Editing a helical minibinder against an OsmC family peroxiredoxin

The surface covered by this binder was mostly helical. One long helix of the target offered a strip of aliphatic and aromatic side chains, and neighboring helices added more hydrophobic surface, bordered by lysine and arginine. The target was an OsmC family peroxiredoxin from Candidatus Thorarchaeota, and the binder was a 68-residue miniprotein that lay against it with its second and third helices.

Target sequence: MHSLTGRNAFHSSWYSRPSDHDDHAKTSFVIRFAQAYVVQQMSDDDRYFPISLQWTGRKTGLLSVEGKDVIRTGVPLDDQDEASGYTPEDLFVASAAICYMNGFIEFTRKMHIEFKSFDCDAVGNLERVGRSFEITQIEMTARVTIESDEVRGKIERALELAAKYCFVGNSMKCPITHRVEISVT

Starting binder sequence: EMSPEEFLEAMEREIERARAEGDKELEDALRDLKDLFLIFVDDADNPEEAEEILRRFRRAFEEFLRSR

This is the structural model for those sequences.
Amino acid sequence: MHSLTGRNAFHSSWYSRPSDHDDHAKTSFVIRFAQAYVVQQMSDDDRYFPISLQWTGRKTGLLSVEGKDVIRTGVPLDDQDEASGYTPEDLFVASAAICYMNGFIEFTRKMHIEFKSFDCDAVGNLERVGRSFEITQIEMTARVTIESDEVRGKIERALELAAKYCFVGNSMKCPITHRVEISVT
Amino acid sequence: EMSPEEFLEAMEREIERARAEGDKELEDALRDLKDLFLIFVDDADNPEEAEEILRRFRRAFEEFLRSR
Repeated sequence: MHSLTGRNAFHSSWYSRPSDHDDHAKTSFVIRFAQAYVVQQMSDDDRYFPISLQWTGRKTGLLSVEGKDVIRTGVPLDDQDEASGYTPEDLFVASAAICYMNGFIEFTRKMHIEFKSFDCDAVGNLERVGRSFEITQIEMTARVTIESDEVRGKIERALELAAKYCFVGNSMKCPITHRVEISVT
Repeated sequence: EMSPEEFLEAMEREIERARAEGDKELEDALRDLKDLFLIFVDDADNPEEAEEILRRFRRAFEEFLRSR
């Protein structure tokens, strides 16, 4: 049985419940403009992301995207010796982490700053919600190394913007929280 | 039409207004707008791109101001 515990407080909530009047229009407009602008500037022109999935027996499959290596998906059905593959949960959590990393890289490039390394660990929590189950939270820990404290503030801002304007993460129902560890080496 | 400097000053005034009124969500949104503007304009490849960025951000901000 999965553990439903573990929680960190770096919760971003740009989506307050607005009124139906002027306050909603003002804040919502600014947020929508910023989100659209970042997507336009930091995404490819592609709007459609086709994938192919071929069943290969039991609970396994081959996931194909044109021009990319095939990856194996799957969970054990009843046989402990079946080859393991990526689960839906793995891919859901991974997509948020990859988007976050790519956003961070793009912001550091646009801010003309450098970092030495980036690593991210992410955990999705599956929990009961009413009569069903959902991934209710993704917790991400980013670990960035830099050459000097001179760029620390800009690195922190790049991480913050990457978290806020991650369109894959923003497409998810669950909140995503971020812990950041920055070290000089 | 506001100069880049007048635009930044106007944004800073509205950020401070939102902070003083306790409107945290608006304050954060306006800070993001300012910082994104600066990031993208500083990264522009040429003056025409920088001017287009200015026009788009200024227009969005002016629309925000009309709603006040």

Nothing here was measured in an experiment: structures and binding effects alike were computational predictions. Each mutant was made from the best design so far and compared with it, and all edits were to the binder.

The first mutant combined Arg31Glu and Asp32Asn in the second helix. Arg31 only grazed the target's Arg157, while Asp32 formed salt bridges with target Arg157 and Lys164 and lay against Tyr165, to which it also hydrogen bonded. With these edits, binding was expected to fall sharply. The binder could no longer be placed reliably on the target. Asparagine has roughly the shape of aspartate without the charge, so lost salt bridges were a plausible cause, though the two edits could not be separated.

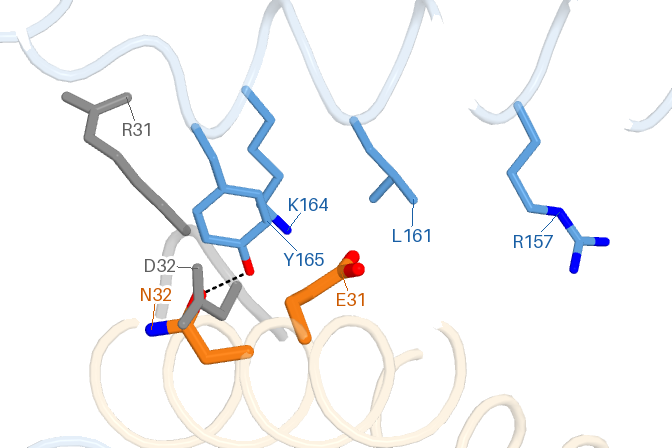
Asp32Asn and Arg31Glu near target Arg157, Leu161, Lys164 and Tyr165, with old side chains in gray, new ones in orange and target residues in blue. Only one of the repeated predictions is pictured each time, with dashes for its possible hydrogen bonds; the text goes by what most predictions agree on, which may be fewer bonds.

The next mutant paired Glu25Met in the second helix with Ile53Val in the third. Glu25 had brushed the target's Thr27, and Ile53 its Tyr37. Honestly, this mutant looked like an improvement in the prediction, and it became the best design so far. The new residues made the same faint contacts as the old, and the binder's Ile39 came away from target Phe107, so the contacts did not explain the gain.

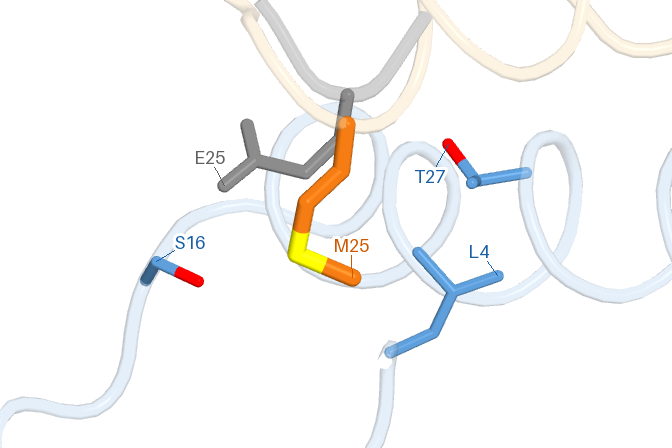
Glu25Met with target Leu4, Ser16 and Thr27.

Asp43Gly and Phe57Leu followed. Asp43, in the second helix, had a salt bridge to target Lys110, and Phe57, in the third, rested against target Phe33 and Tyr37. Checked in silico, the pair looked like a major downgrade. The binder shifted, leaving Gly43 in only slight contact with target Lys110 and His112 and Leu57 without a lasting partner. Some contacts formed around target Phe107 and His112, but the binder's Leu33 and Leu36 lost hydrophobic packing. Removing a charge pair and shrinking an aromatic side chain could each have loosened the fit.

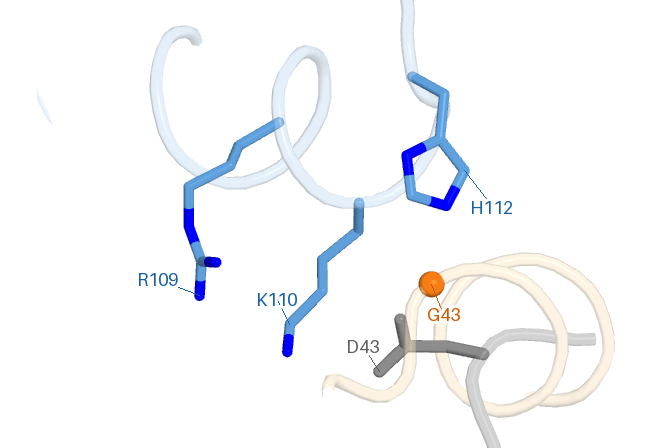
Asp43Gly with target Arg109, Lys110 and His112.

Asp32Trp changed only the aspartate that engaged target Arg157, Lys164 and Tyr165. The edit appeared highly detrimental to predicted binding, and no dependable bound arrangement emerged. A bulky, neutral indole was probably a poor substitute for a small carboxylate between positively charged side chains.

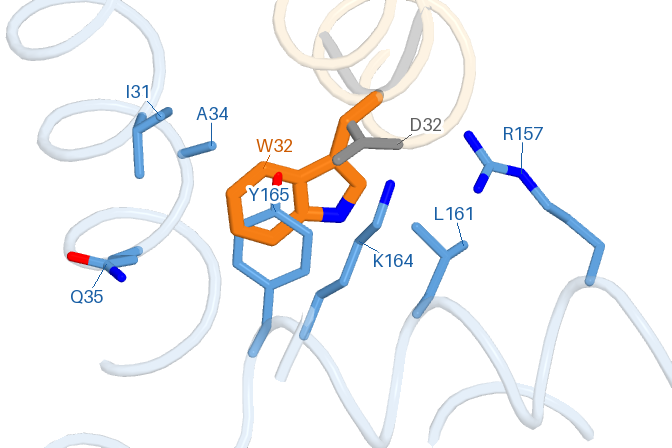
Asp32Trp laid onto the earlier design's pose, among target residues including Arg157, Leu161, Lys164 and Tyr165.

Another mutant carried Phe37His and Asp42Asn in the second helix and Glu49Ala in the third. Phe37 and Glu49 had no consistent contact with the target, and Asp42 just reached its His112. With these edits, the complex was predicted to form much less readily. His37 met target Tyr37 and hydrogen bonded to it, but the binder moved: its Phe40 lost target Met42 and Lys110, and its Arg56 no longer leaned on Tyr37. The new contacts may have come at the expense of a better original fit.

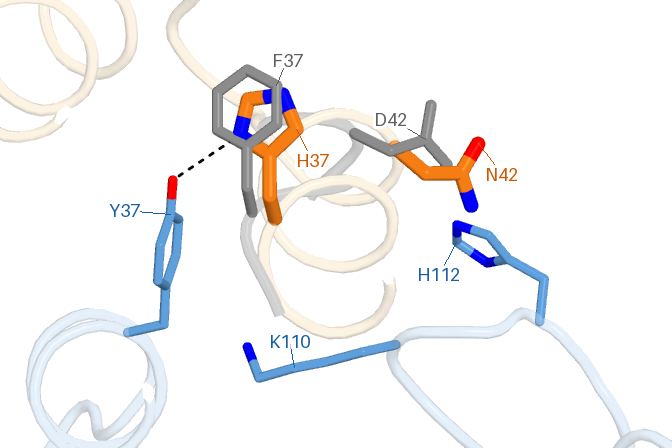
Asp42Asn and Phe37His with target Tyr37, Lys110 and His112, the old binder laid onto the new pose.

Ala29Gly, Asp32Leu and Leu33Phe altered the middle of the second helix. Ala29 had sat against target Val30 and Ile31, Leu33 against Val30 and Phe33, and Asp32 had held its salt bridges. Once these edits were in, binding was expected to decrease greatly, and the modelling gave no trustworthy placement. Glycine can destabilize a helix, leucine cannot pair with a charge, and phenylalanine may crowd a space that suits leucine. Any of these could have contributed.

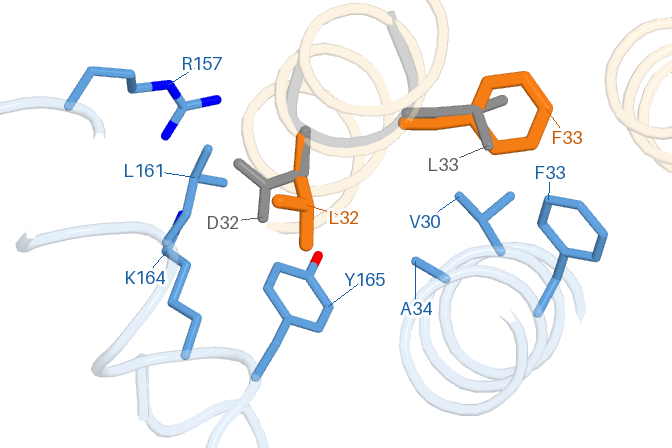
Asp32Leu and Leu33Phe laid onto the earlier design's pose, near target residues including Val30, Phe33, Arg157, Lys164 and Tyr165.

Asp35Glu and Asp42Glu each lengthened an acidic side chain in the second helix by one carbon. Asp35 had a salt bridge to target Arg157, and Asp42 skimmed target His112. Frankly, the computed result looked like a big step backward. Both glutamates kept those contacts, but nearby packing changed, with binder Asp32 leaning on target Lys164 instead of Tyr165, Leu36 losing target Leu161, and Phe40 losing target Met42. This suggested that length mattered as well as charge at one or both positions.

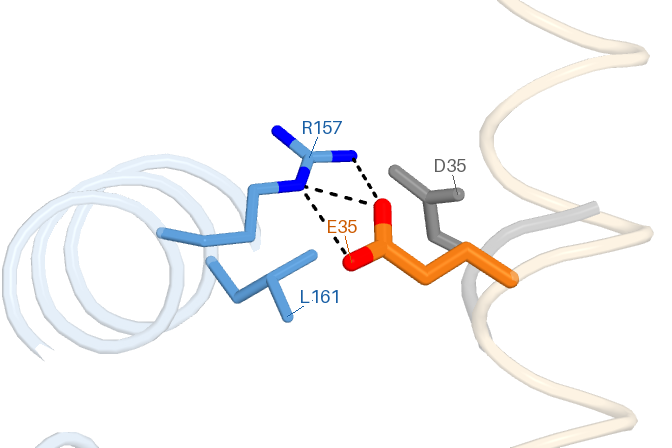
Asp35Glu with target Arg157 and Leu161.

Next came Leu26Met in the second helix and Phe57Met in the third. Leu26 had rested on target Thr27, and Phe57 on target Phe33 and Tyr37. The in silico check showed a severe downgrade, with no clear binding position. Methionine is hydrophobic but flexible, and it may have lacked the defined shape of the branched leucine or the flat ring.

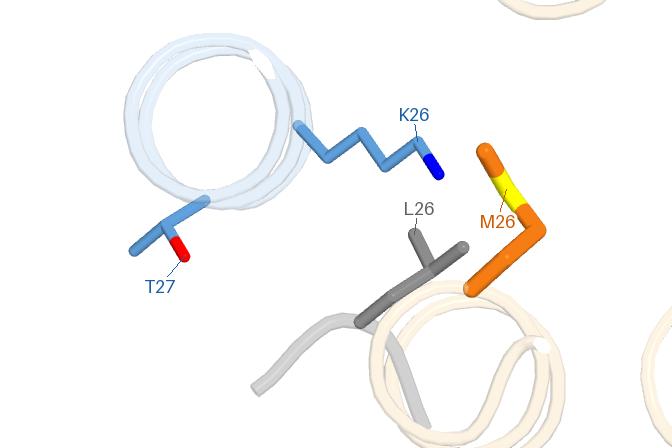
Leu26Met with target Lys26 and Thr27.

Met25Ala trimmed the methionine introduced earlier, which lightly touched target Thr27. It appeared inconsequential for predicted binding, and Met25 stayed. Alanine made the same marginal contact, suggesting that a long side chain was not needed here.

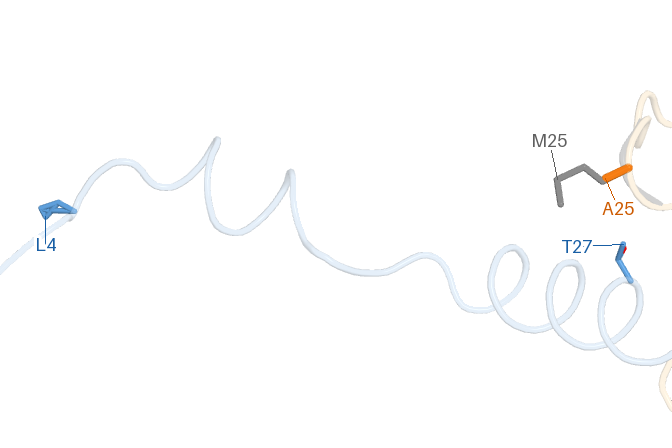
Met25Ala with target Leu4 and Thr27.

The following mutant combined Phe40Ile, Arg56His and Phe57Tyr. Phe40, late in the second helix, nestled among target Tyr37, Gln41, Met42 and Lys110. In the third helix, Arg56 lay along target Tyr37 and hydrogen bonded to Gln40, while Phe57 touched target Phe33 and Tyr37. After these edits, the complex was predicted to form far less readily, and its geometry was uncertain. All the old residues had gathered around the target's Tyr37, so reshaping them together likely disrupted the fit around that ring.

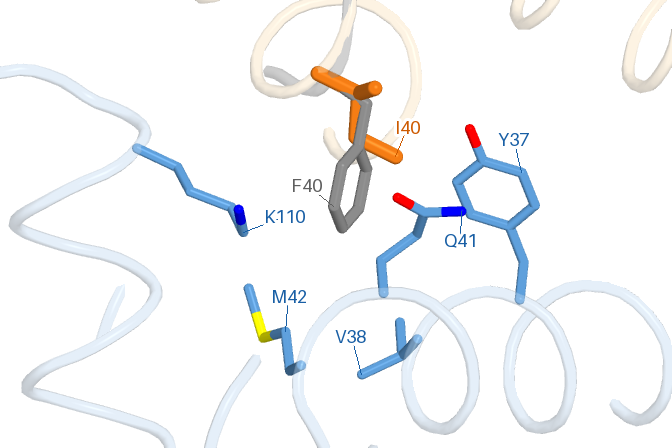
Phe40Ile laid onto the earlier design's pose, with target Tyr37, Val38, Gln41, Met42 and Lys110.

Asp35Gly, Asp42Glu and Glu63Tyr came as a set. Asp35 had paired with target Arg157, Asp42 had grazed target His112, and Glu63, in the third helix, had lain against target Phe29. For this variant, binding was expected to drop steeply. Tyr63 kept the Phe29 contact and Glu42 settled against His112, but Gly35 had no lasting contact. The binder's Asp32 also lost target Tyr165, and its Leu36 lost Leu161. A weakened acidic patch was a reasonable explanation, though no edit was isolated.

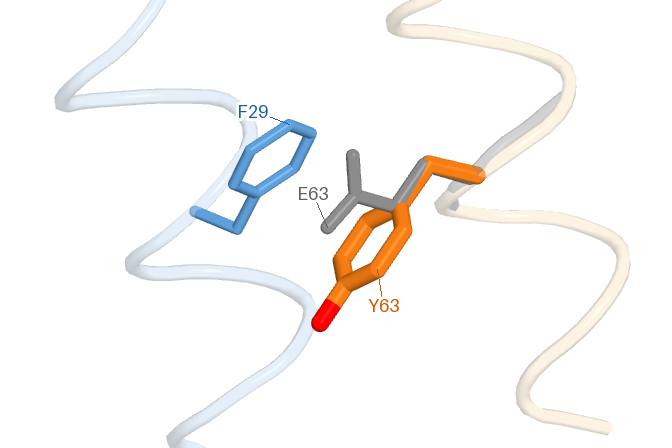
Glu63Tyr with target Phe29, the old binder laid onto the new pose.

Lys24Phe and Asp42Asn in the second helix were then combined with Arg68Gln at the C terminus. Lys24 had no regular partner, while Asp42 and Arg68 made glancing contact with target His112 and Lys26, respectively. This mutant looked like a predicted improvement and became the best design so far. Gln68 lay against Lys26, while Phe24 and Asn42 touched no more than their predecessors. Binder Asp43 gained a hydrogen bond to target His112, and binder Asp28 gained a salt bridge to target Lys164, although it also approached the like-charged Glu160. Removing a positive charge beside Lys26 may have helped, but the gain belonged to the set.

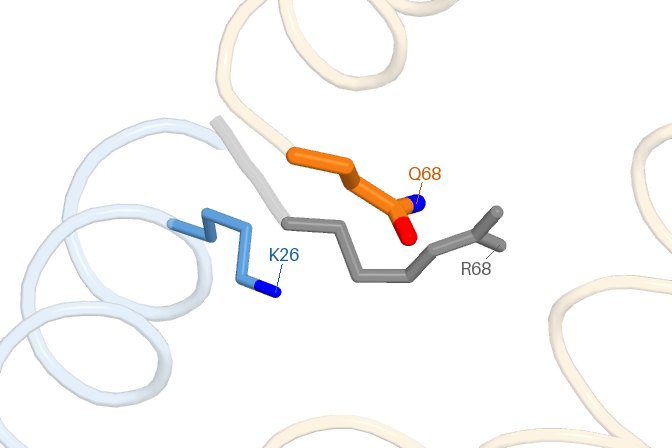
Arg68Gln with target Lys26.

Asp35Tyr replaced only the aspartate that lay against target Arg157 and formed a salt bridge with it. Checked computationally, it looked like a large downgrade. Tyr35 still touched the arginine but could not pair with its charge, and binder Asp32 lost its own bridge to Arg157. Contact alone was apparently not enough, and the earlier glutamate and glycine mutants were also consistent with a preference for a short acid here.

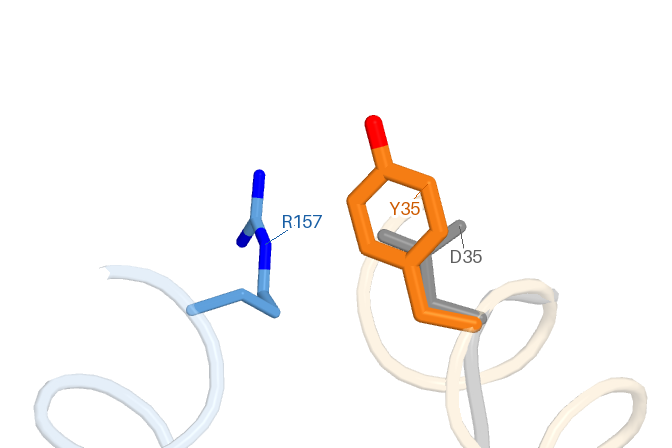
Asp35Tyr with target Arg157, the old binder laid onto the new pose.

Arg31Met put a neutral side chain where the binder's arginine had brushed target Arg157. It appeared detrimental to modelled binding and was not kept. Met31 made a backbone hydrogen bond with Arg157, and the contacts offered no explanation for the decline.

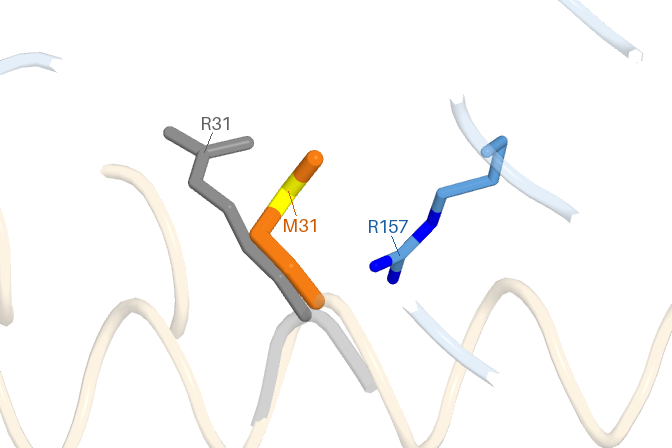
Arg31Met with target Arg157.

Met25Leu, Leu36Val and Ile39Met exchanged hydrophobic residues along the second helix. Met25 by now rested on target Trp14. Leu36 reached target Ala34, Val38, Phe107, Leu161 and Tyr165, and Ile39 met target Lys110 and Met111. With this set, the complex was expected to form much less readily, and no reliable docking was found. One possibility was that valine, shorter and less comfortable in a helix, failed to fill the pocket that Leu36 had occupied, though the other edits might also have mattered.

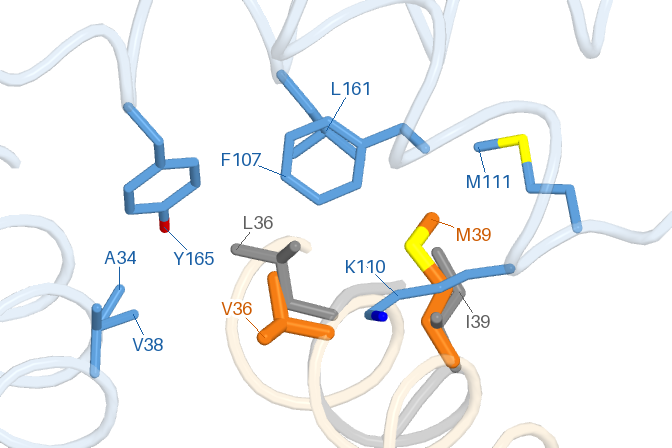
Ile39Met and Leu36Val with target Ala34, Val38, Phe107, Lys110, Met111, Leu161 and Tyr165.

Ser67Met changed the tail just past the third helix, where serine had scarcely reached target Lys26. Once this edit was made, binding was expected to increase, and the mutant became the best design so far. Met67 spread across target Ala25, Lys26 and Phe29. Binder Phe64 gained a backbone hydrogen bond with Lys26, while Gln68 gave up its packing there. The longer, nonpolar side chain probably covered hydrophobic surface that serine had left open.

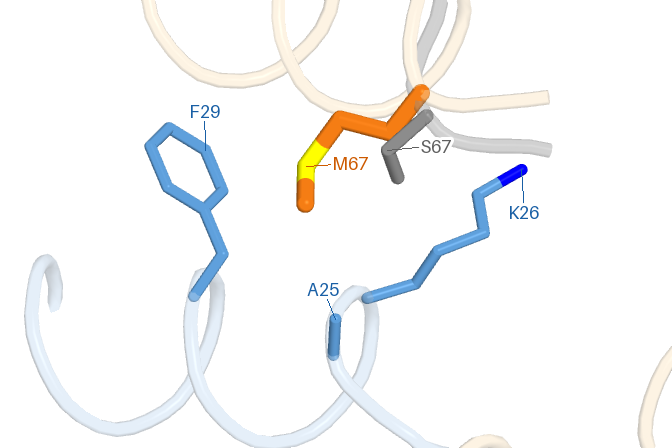
Ser67Met with target Ala25, Lys26 and Phe29.

Phe64Met and Met67Ile altered the same region. Phe64, in the third helix, touched target Lys26, Phe29 and Val30, beside the patch under Met67. Honestly, the prediction looked like a wash, and neither edit was carried forward. Both new side chains covered the same target residues as before, although the backbone hydrogen bond to Lys26 disappeared. This end of the interface seemed to accept more than one hydrophobic shape.

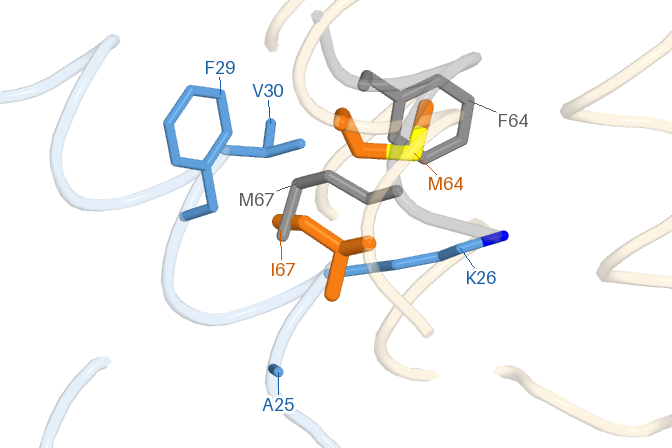
Phe64Met and Met67Ile with target Ala25, Lys26, Phe29 and Val30.

The best design overall carried Lys24Phe, Glu25Met, Asp42Asn, Ile53Val, Ser67Met and Arg68Gln. It was predicted to be a far better binder than the starting design, and its interface was modelled with confidence.

Final binder sequence: EMSPEEFLEAMEREIERARAEGDFMLEDALRDLKDLFLIFVNDADNPEEAEEVLRRFRRAFEEFLRMQ

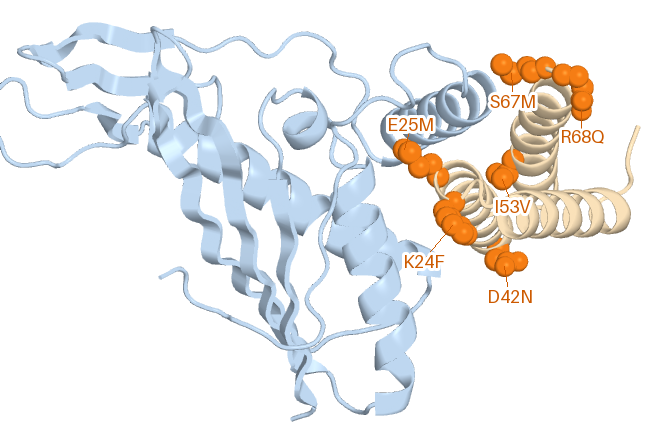
The whole final complex, with the target in pale blue, the binder in pale orange and side chains that differ from the start as orange spheres.

Against this target, the predictions favored short acids facing the basic border: binder Asp32 and Asp35 at target Arg157, with Asp32 also reaching Lys164 and Tyr165. Single edits supported both positions. Binder Asp43 at target Lys110 fitted the same theme, though it was changed only alongside another edit. Arginine was also preferred to methionine at binder position 31, for reasons the contacts left unclear.

The modelled hydrophobic contact rested on binder Leu36 in the pocket between target helices, Phe40 and Phe57 around target Tyr37, and Leu26, Ala29, Leu33 and Ile39 along the second helix. These were edited only in combinations, but every such mutant fared much worse, so the predictions favored keeping their sizes and shapes. They also favored a sizeable nonpolar residue at position 67, over target Ala25, Lys26 and Phe29, and possibly a neutral residue at 68. The things to avoid, by these predictions, were neutralizing the central aspartates, placing glycine at contact positions, and assuming that a chemically similar replacement would be harmless in the middle of the interface.